# Nanobody design against an Arabidopsis pectinesterase inhibitor domain-containing protein

Target sequence: MQGLVNMVYQQTERLGYNNLEMFKGLDRTENYSKLKKYYRSCVKEYELSNKAIEEAKGFASSKAYRSASEAASRAFGSVFVCEAYLEGSKTPGYVTTRNWWFERMCDIDKIFTDLLISTKF

Starting nanobody, numbered sequentially along the chain: ELQLVESGGGLVQAGGSLTVSCAASGRTFSDLNMGWSRQAPGKERELVAVITVDGYTNYADTVKGRFTISRDNAKNTLYLQMNSLKPEDTAMYYCAAKYLGGFSPFYWGQGTQVTVSG

Predicted complex (target, then binder):
């Protein structure tokens, strides 16, 4: 059980870093000033999200499951802010898909972590 | 089915204040990340403010210090308090929400019109 929780947090962390690099690249190459600002905002939100996942992983490793669950929720919230800036903009289709996968992974992390809280084991 | 209904829009003079509300139904309100966007005639829709399930907020630069987003989970209602209103704030204001869990689109209300004169 603990090993599975650690693995799902590791996968989320890898996807988060990949998505951060995607937004840095989009920021560097985007010429439309409004969309460029939104990509820059997404860079900041993924930095916050990735930090939250790193914290959650550390909490889960020390069996502080309530703290881990709260940190996973913060990671999801940061990516939601990125999506909110991008909503209505013409972005490459993979941007939405990759944001949605990261959110799914945050939810999986939270679900597995919450099971350990609820069982009080 | 999630339903979002905005209210409280109207005509207000520059420098005035107005609160718009969004009532949510059909899903557990405390599980929604929510926000406000606005669209003026001839312009792209833009983010105004967001609030997460954890209570973290983010504001567009154009409204920072003047607008406050809040939520009341007991009333299933999202609020936007708008102070020091300017004619540039004239727009249709839309409530937005997204489920936790990923692979969820944004859900939108029908909007409420805010018109700032003078």
């Amino acid at each position: 059980m603990q090993g599975l929780v650690n693995m799902v947090y590791q996968q989320t962390e890898r996807l988060g870093y990949n998505n951060l690099e995607m937004f840095k690249g989009l920021d560097r190459t985007e010429n439309y000033s409004k969309l460029k600002k939104y990509y820059r905002s997404c860079v900041k939100e993924y930095e916050l999200s990735n930090k939250a996942i790193e914290e959650a992983k550390g909490f889960a490793s020390s069996k502080a499951y309530r703290s881990a669950s709260e940190a996973a929720s913060r990671a999801f919230g940061s990516v939601f802010v990125c999506e909110a800036y991008l909503e209505g903009s013409k972005t490459p289709g993979y941007v939405t898909t990759r944001n949605w996968w990261f959110e799914r992974m945050c939810d999986i992390d939270k679900i597995f972590t919450d099971l350990l809280i609820s069982t009080k084991f | 089915e999630l339903q979002l209904v905005e209210s409280g829009g109207g005509l207000v003079q520059a420098g005035g204040s107005l609160t718009v509300s969004c009532a949510a139904s059909g899903r557990t309100f405390s599980d929604l990340n929510m926000g406000w966007s606005r669209q003026a005639p001839g312009k792209e829709r833009e983010l105004v403010a967001v609030i997460t399930v954890d209570g973290y907020t983010n504001y567009a630069d154009t409204v920072k210090g003047r607008f406050t987003i809040s939520r009341d989970n007991a009333k299933n209602t999202l609020y936007l308090q708008m102070n020091s209103l300017k004619p540039e704030d004239t727009a249709m204001y839309y409530c937005a929400a997204k489920y936790l869990g990923g692979f969820s689109p944004f859900y939108w209300g029908q909007g409420t019109q805010v018109t700032v004169s003078g």

All structures and binding effects here are computed estimates, with no experimental test behind them.

## Trial 1

The nanobody replacements p.Asp54Phe/p.Gly102Ser are predicted to be tolerated, leaving the starting design as the template for further edits. In CDR2, Phe54 trades the aspartate's hydrogen bonds to target Ser73 and Arg74 for packing against Phe76 and Lys110. CDR3's Ser102 only grazes target Trp100. The pose shifts, and gains and losses apparently cancel.

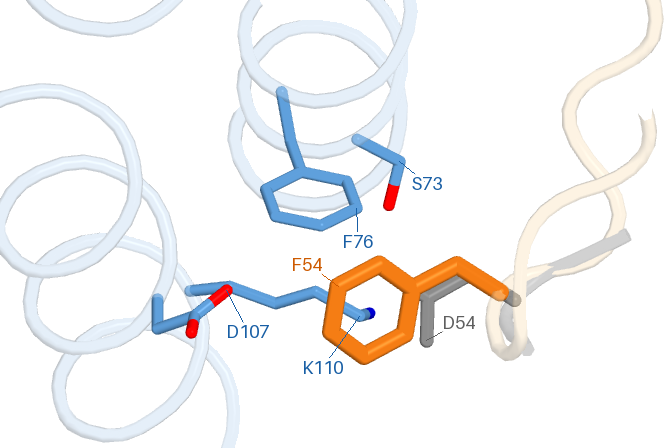
The p.Asp54Phe site, with the old side chain in gray, the new in orange, and target Ser73, Phe76, Asp107 and Lys110 in blue. In every panel, a dashed line is a polar contact in that particular model; the text counts only contacts that most of the models share.

## Trial 2

With p.Phe106His, the design ranks far lower. CDR3's Phe106 lies across target Phe80, Glu83, Ala84 and Glu87, whereas histidine keeps only Phe80 and Glu83 in a shifted pose. A smaller, more polar ring probably covers this helical face poorly.

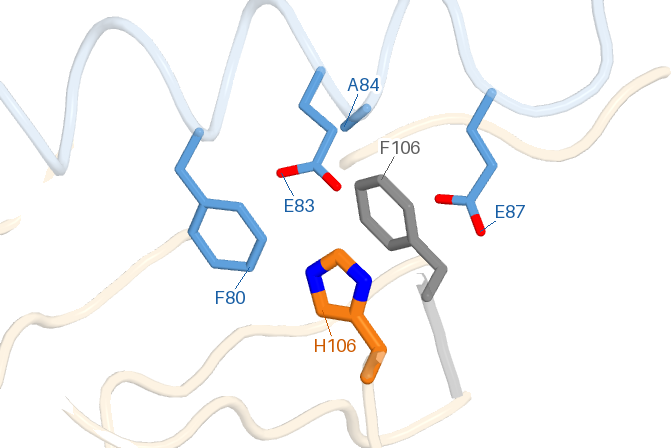
The p.Phe106His replacement beside target Phe80, Glu83, Ala84 and Glu87.

## Trial 3

The replacement p.Val50Lys is predicted to be severely damaging. CDR2's Val50 rests on target Phe80 and Val81. Lysine retains both and hydrogen-bonds to the Gly77 backbone, but nanobody Asn33 and Leu47 lose target Phe80 and Tyr85, respectively. A long, charged side chain is likely costly on this hydrophobic patch.

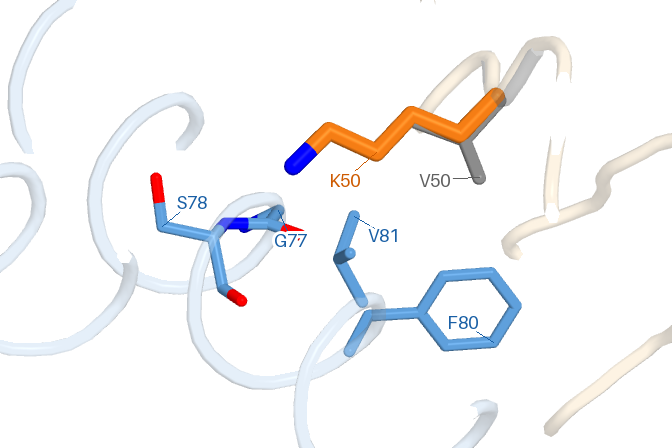
The p.Val50Lys replacement against target Gly77, Phe80 and Val81.

## Trial 4

The pair p.Asp54Tyr/p.Phe103Tyr ranks higher and becomes the template. Tyr54 packs against target Phe76 and Lys110, as phenylalanine did, and adds a hydrogen bond to Asp107. In CDR3, Tyr103 largely gives up its predecessor's packing on target Trp100, Trp101 and Arg104. The contacts make Tyr54 look useful, but neither replacement is tested alone.

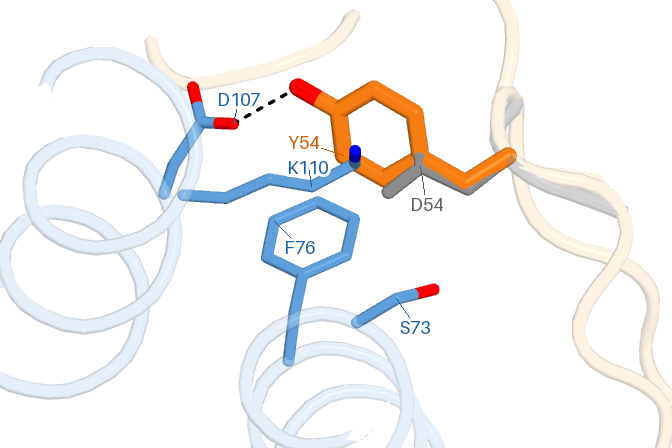
The p.Asp54Tyr replacement among target Ser73, Phe76, Asp107 and Lys110.

## Trial 5

Combining p.Tyr54Asp/p.Tyr56Thr/p.Leu100Ala is predicted to be strongly damaging. Asp54 hydrogen-bonds to target Ser73 and pairs with Lys110, while CDR2's Thr56 exchanges target Gly77 for Ser73. Nanobody positions 52, 54 and 100 all lose their packing on target Phe76, which the polar gains may not repay.

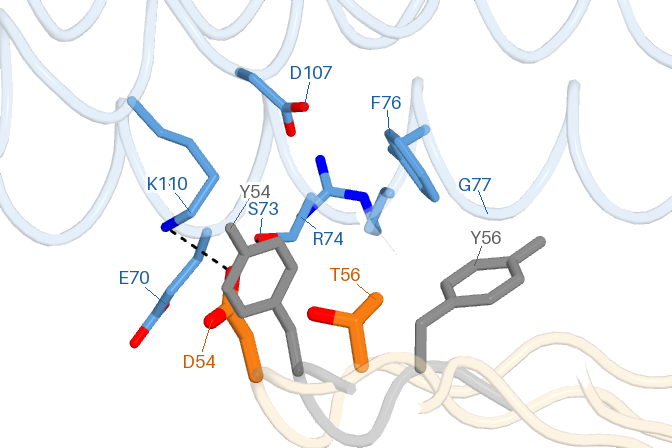
The p.Tyr54Asp/p.Tyr56Thr replacements near target Ser73, Arg74, Phe76 and Lys110.

## Trial 6

The p.Phe106Asn variant ranks lower than the template. Asparagine reaches only target Glu87, abandoning Phe80, Glu83 and Ala84. Together with the histidine result, this suggests that position 106 needs a broad hydrophobic surface.

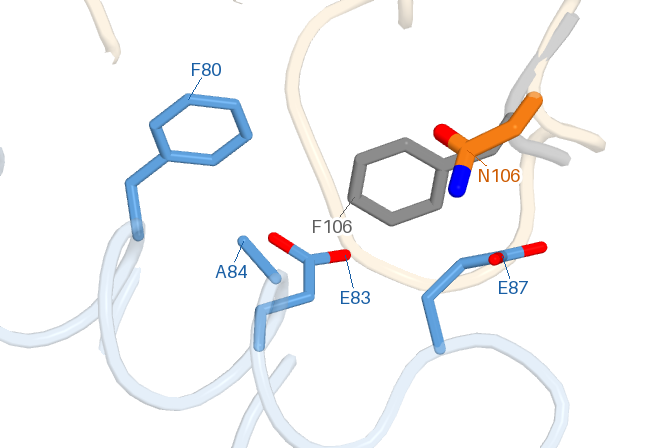
The p.Phe106Asn replacement facing target Phe80, Glu83, Ala84 and Glu87.

## Trial 7

With p.Asn33Asp/p.Thr52Ser/p.Tyr56His, the nanobody ranks much lower. The pose shifts, and His56 makes extensive contacts, including hydrogen bonds to target Ser73 and Asp107, while Tyr54 loses its hold on Phe76 and Asp107. Ser52 still touches target Phe76. CDR1's Asp33 leaves target Phe80 and pairs with Arg104, but sits near the like-charged Glu103. Repulsion and displaced contacts may outweigh the new bonds.

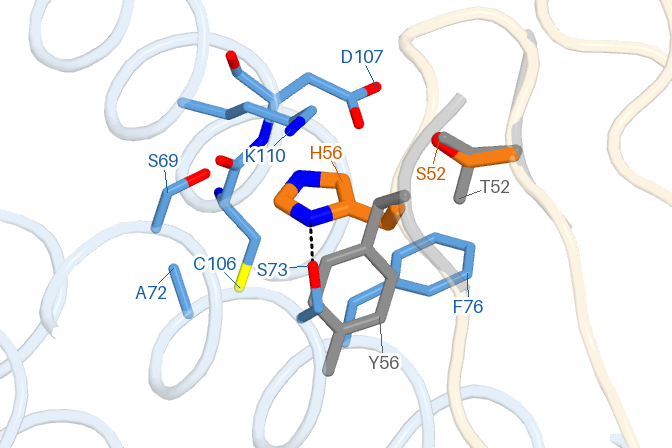
The p.Thr52Ser/p.Tyr56His replacements with target Ser73, Phe76, Cys106 and Asp107.

## Trial 8

The set p.Tyr54Asp/p.Asn58His/p.Leu100Ala is predicted to be damaging. CDR2's His58 adds packing and a hydrogen bond to target Tyr85, and the Ala100 backbone bonds to target Arg104. However, Asp54 returns to target Ser73, and nanobody positions 33, 52, 54 and 100 release Phe76. Uncovering that ring is again a plausible cost.

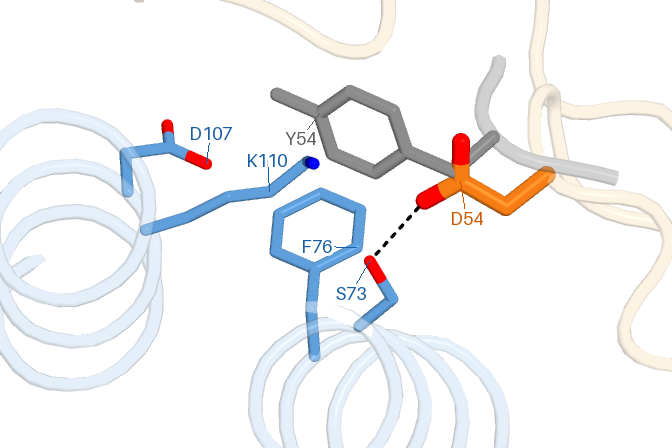
The p.Tyr54Asp replacement near target Ser73, Phe76, Asp107 and Lys110.

## Trial 9

The p.Tyr54Ile/p.Lys98Gly design ranks far lower. Ile54 keeps target Lys110 but loses Phe76 and the Asp107 hydrogen bond. In CDR3, glycine removes Lys98's packing on target Phe80 and its salt bridge to Glu83. The pose shifts, and either loss could be responsible.

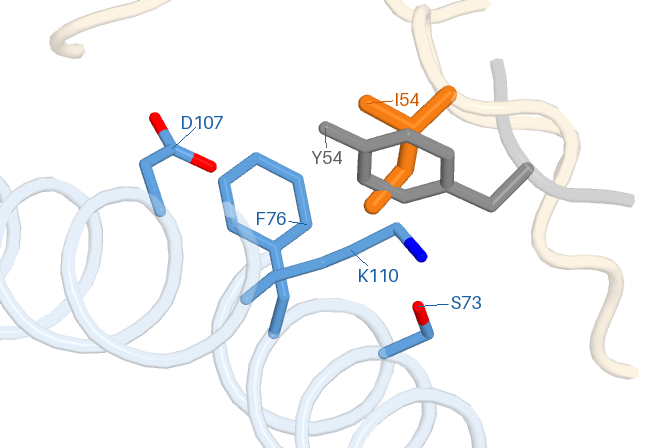
The p.Tyr54Ile replacement beside target Phe76, Asp107 and Lys110.

## Trial 10

Introducing p.Met34Trp/p.Lys98His is predicted to be damaging. CDR1 position 34 only brushes target Phe80 with either side chain. His98, shorter than lysine and mostly neutral, loses the salt bridge to target Glu83 and close packing on Phe80. That could explain the result, although the bulky tryptophan may also strain the nanobody.

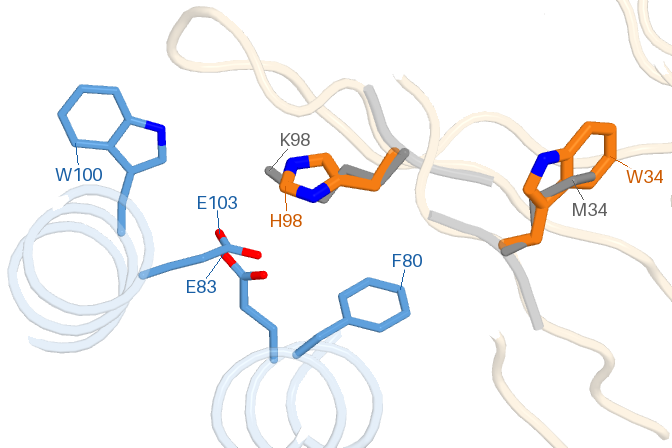
The p.Met34Trp/p.Lys98His replacements with target Phe80, Glu83 and Glu103.

## Trial 11

On its own, p.Leu100Arg is predicted to be advantageous, and it joins the template. This CDR3 position exchanges packing on target Phe76 for a salt bridge to Asp107. Nanobody Asn33, Thr52 and Tyr54 already cover that ring, so complementing the nearby acid appears to be worth more than the leucine contact.

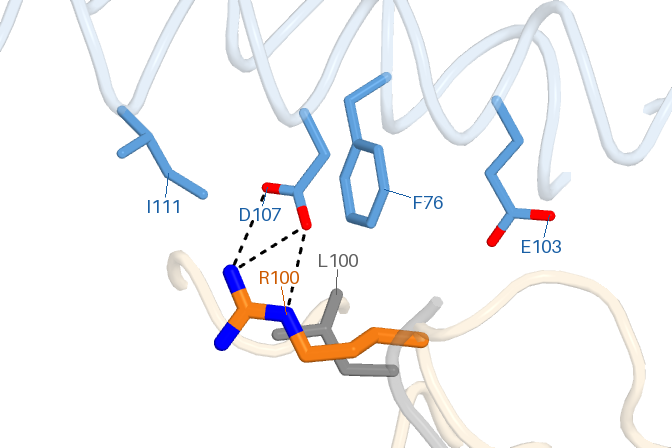
The p.Leu100Arg replacement near target Phe76, Glu103 and Asp107.

## Trial 12

The p.Tyr56Phe variant ranks about level with the template and is not kept. Both rings lie against target Arg74 and Gly77, suggesting that the hydroxyl contributes little.

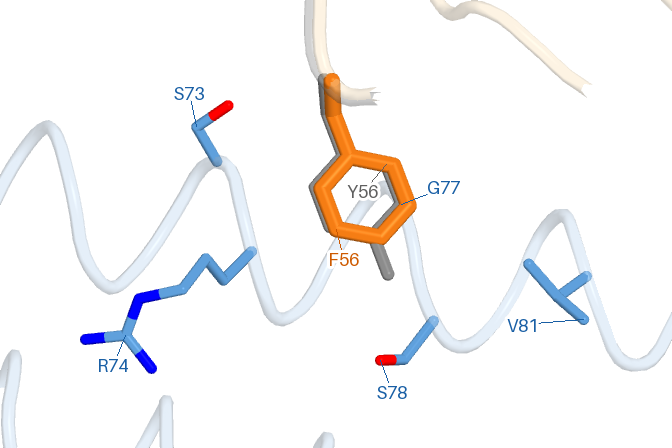
The p.Tyr56Phe replacement beside target Arg74 and Gly77.

## Trial 13

The combination p.Tyr56Phe/p.Gly102Asp/p.Ser104Gly ranks higher and becomes the template. The edited positions behave as before: Phe56 meets target Arg74 and Gly77, Asp102 keeps a backbone hydrogen bond to target Trp100, and Gly104 makes no lasting contact.

The differences appear elsewhere in CDR3. The backbones of Gly101 and Phe106 gain hydrogen bonds to target Trp100 and Glu87, respectively, and Tyr103 reaches target Thr96, although Lys98 loses target Phe80 and Glu103. Since Phe56 alone was neutral, the loop replacements may help reseat CDR3, but their contributions cannot be separated.

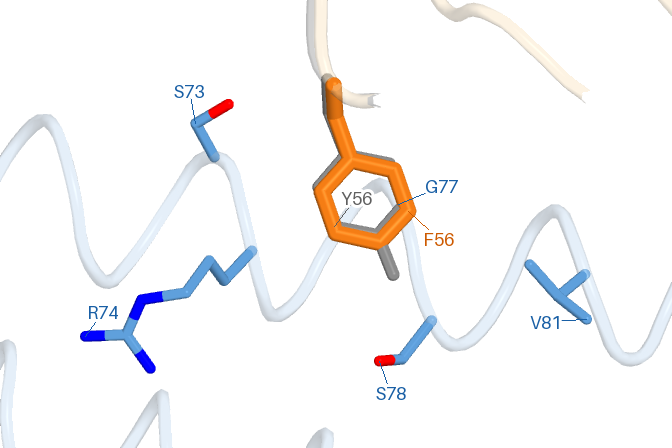
The p.Tyr56Phe replacement with target Ser73, Arg74, Gly77 and Val81.

## Trial 14

Lengthening the acid with p.Asp102Glu is predicted to be tolerated, and the template stays unchanged. The hydrogen bond to target Trp100 comes from the nanobody backbone, so either side chain can presumably support it.

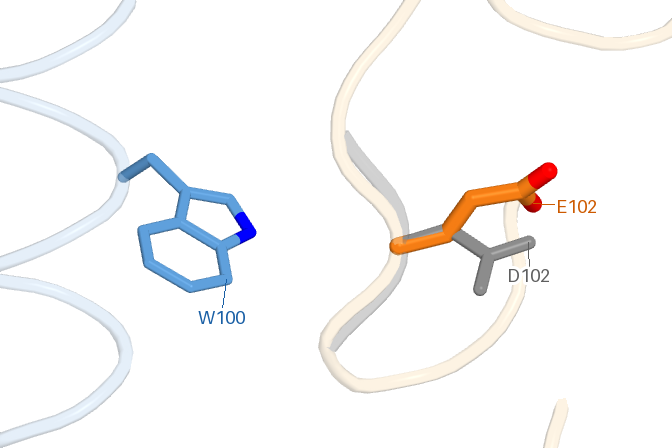
The p.Asp102Glu replacement next to target Trp100.

## Trial 15

With p.Asn33His/p.Arg100Ala/p.Pro105Lys, the design ranks far lower. His33 preserves packing on target Phe76 and Phe80, but Ala100 forfeits the salt bridge to Asp107. Lys105 finds no stable partner, and neighboring Phe106 loses its backbone bond to target Glu87. The missing charge pair and a loop loosened by losing proline could both contribute, as could His33.

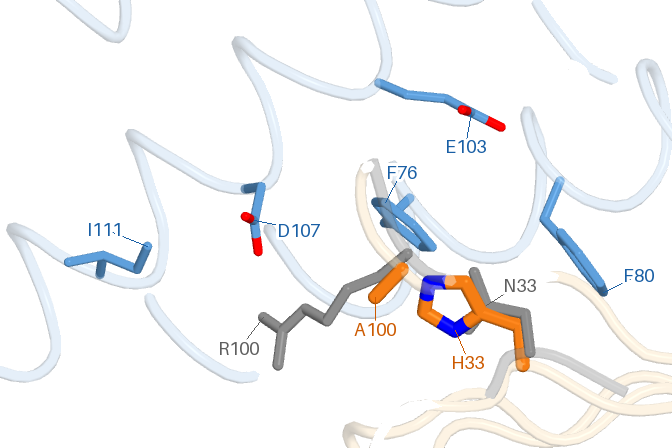
The p.Asn33His/p.Arg100Ala replacements near target Phe76, Phe80 and Asp107.

## Trial 16

The replacement p.Tyr103Pro is predicted to be tolerated but is not carried forward. Proline keeps contact with target Trp100 while losing the tyrosine's packing on Thr96 and Thr97 and its hydrogen bond to Thr97. Nanobody Asp102 also loses its backbone bond. The contacts do not explain why this costs so little.

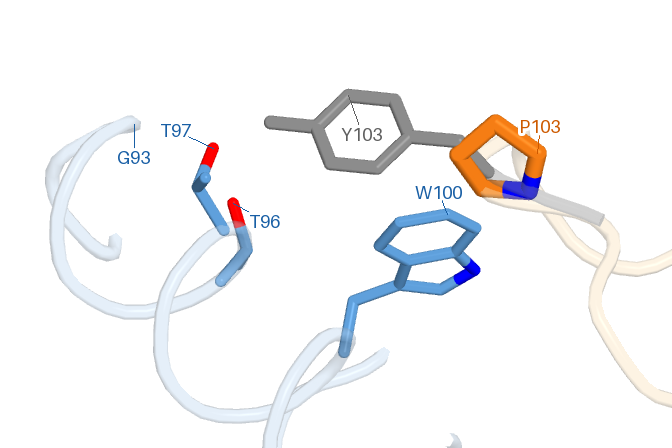
The p.Tyr103Pro replacement beside target Thr96, Thr97 and Trp100.

## Trial 17

The p.Asn33Val variant ranks lower. Valine touches target Phe76 and Phe80, as asparagine does, but nanobody Lys98 and Phe106 lose packing on target Glu83 and Ala84, respectively. The branched side chain may disturb CDR3, though its own contacts offer no explanation.

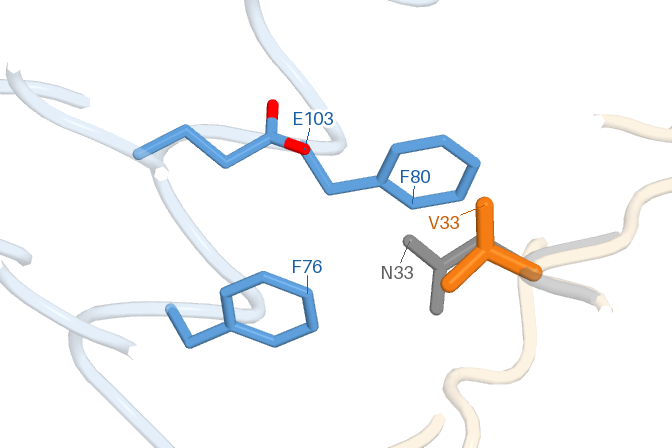
The p.Asn33Val replacement facing target Phe76, Phe80 and Glu103.

## The final design and what the target favors

The best design is the template from trial 13, which ranks far higher than the start and carries p.Asp54Tyr/p.Tyr56Phe/p.Leu100Arg/p.Gly102Asp/p.Phe103Tyr/p.Ser104Gly.

Final sequence: ELQLVESGGGLVQAGGSLTVSCAASGRTFSDLNMGWSRQAPGKERELVAVITVYGFTNYADTVKGRFTISRDNAKNTLYLQMNSLKPEDTAMYYCAAKYRGDYGPFYWGQGTQVTVSG

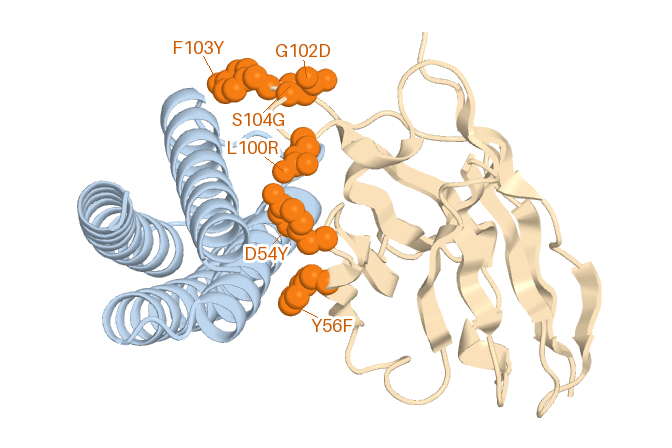
The final complex, with the target in pale blue, the nanobody in pale orange, and side chains that differ from the start as orange spheres.

The predictions favor a binder that covers the target's hydrophobic helical face, from Phe76 through Phe80 to Ala84, and complements the acids beside it. Single replacements give the clearest guidance for the nanobody: a hydrophobic ring at 106, compact valine over lysine at 50, asparagine over valine at 33, and arginine at 100 to pair with target Asp107.

Combined replacements suggest, less firmly, tyrosine at 54 to span target Phe76, Asp107 and Lys110, and lysine at 98 for target Glu83. Nanobody position 56 accepts tyrosine or phenylalanine, 102 either acid, and 103 even proline.

The models disfavor polar residues at nanobody position 106, a long charged side chain against target Phe80 and Val81, and combinations that uncover target Phe76 or remove the salt bridges to Glu83 and Asp107, even when new polar contacts form elsewhere.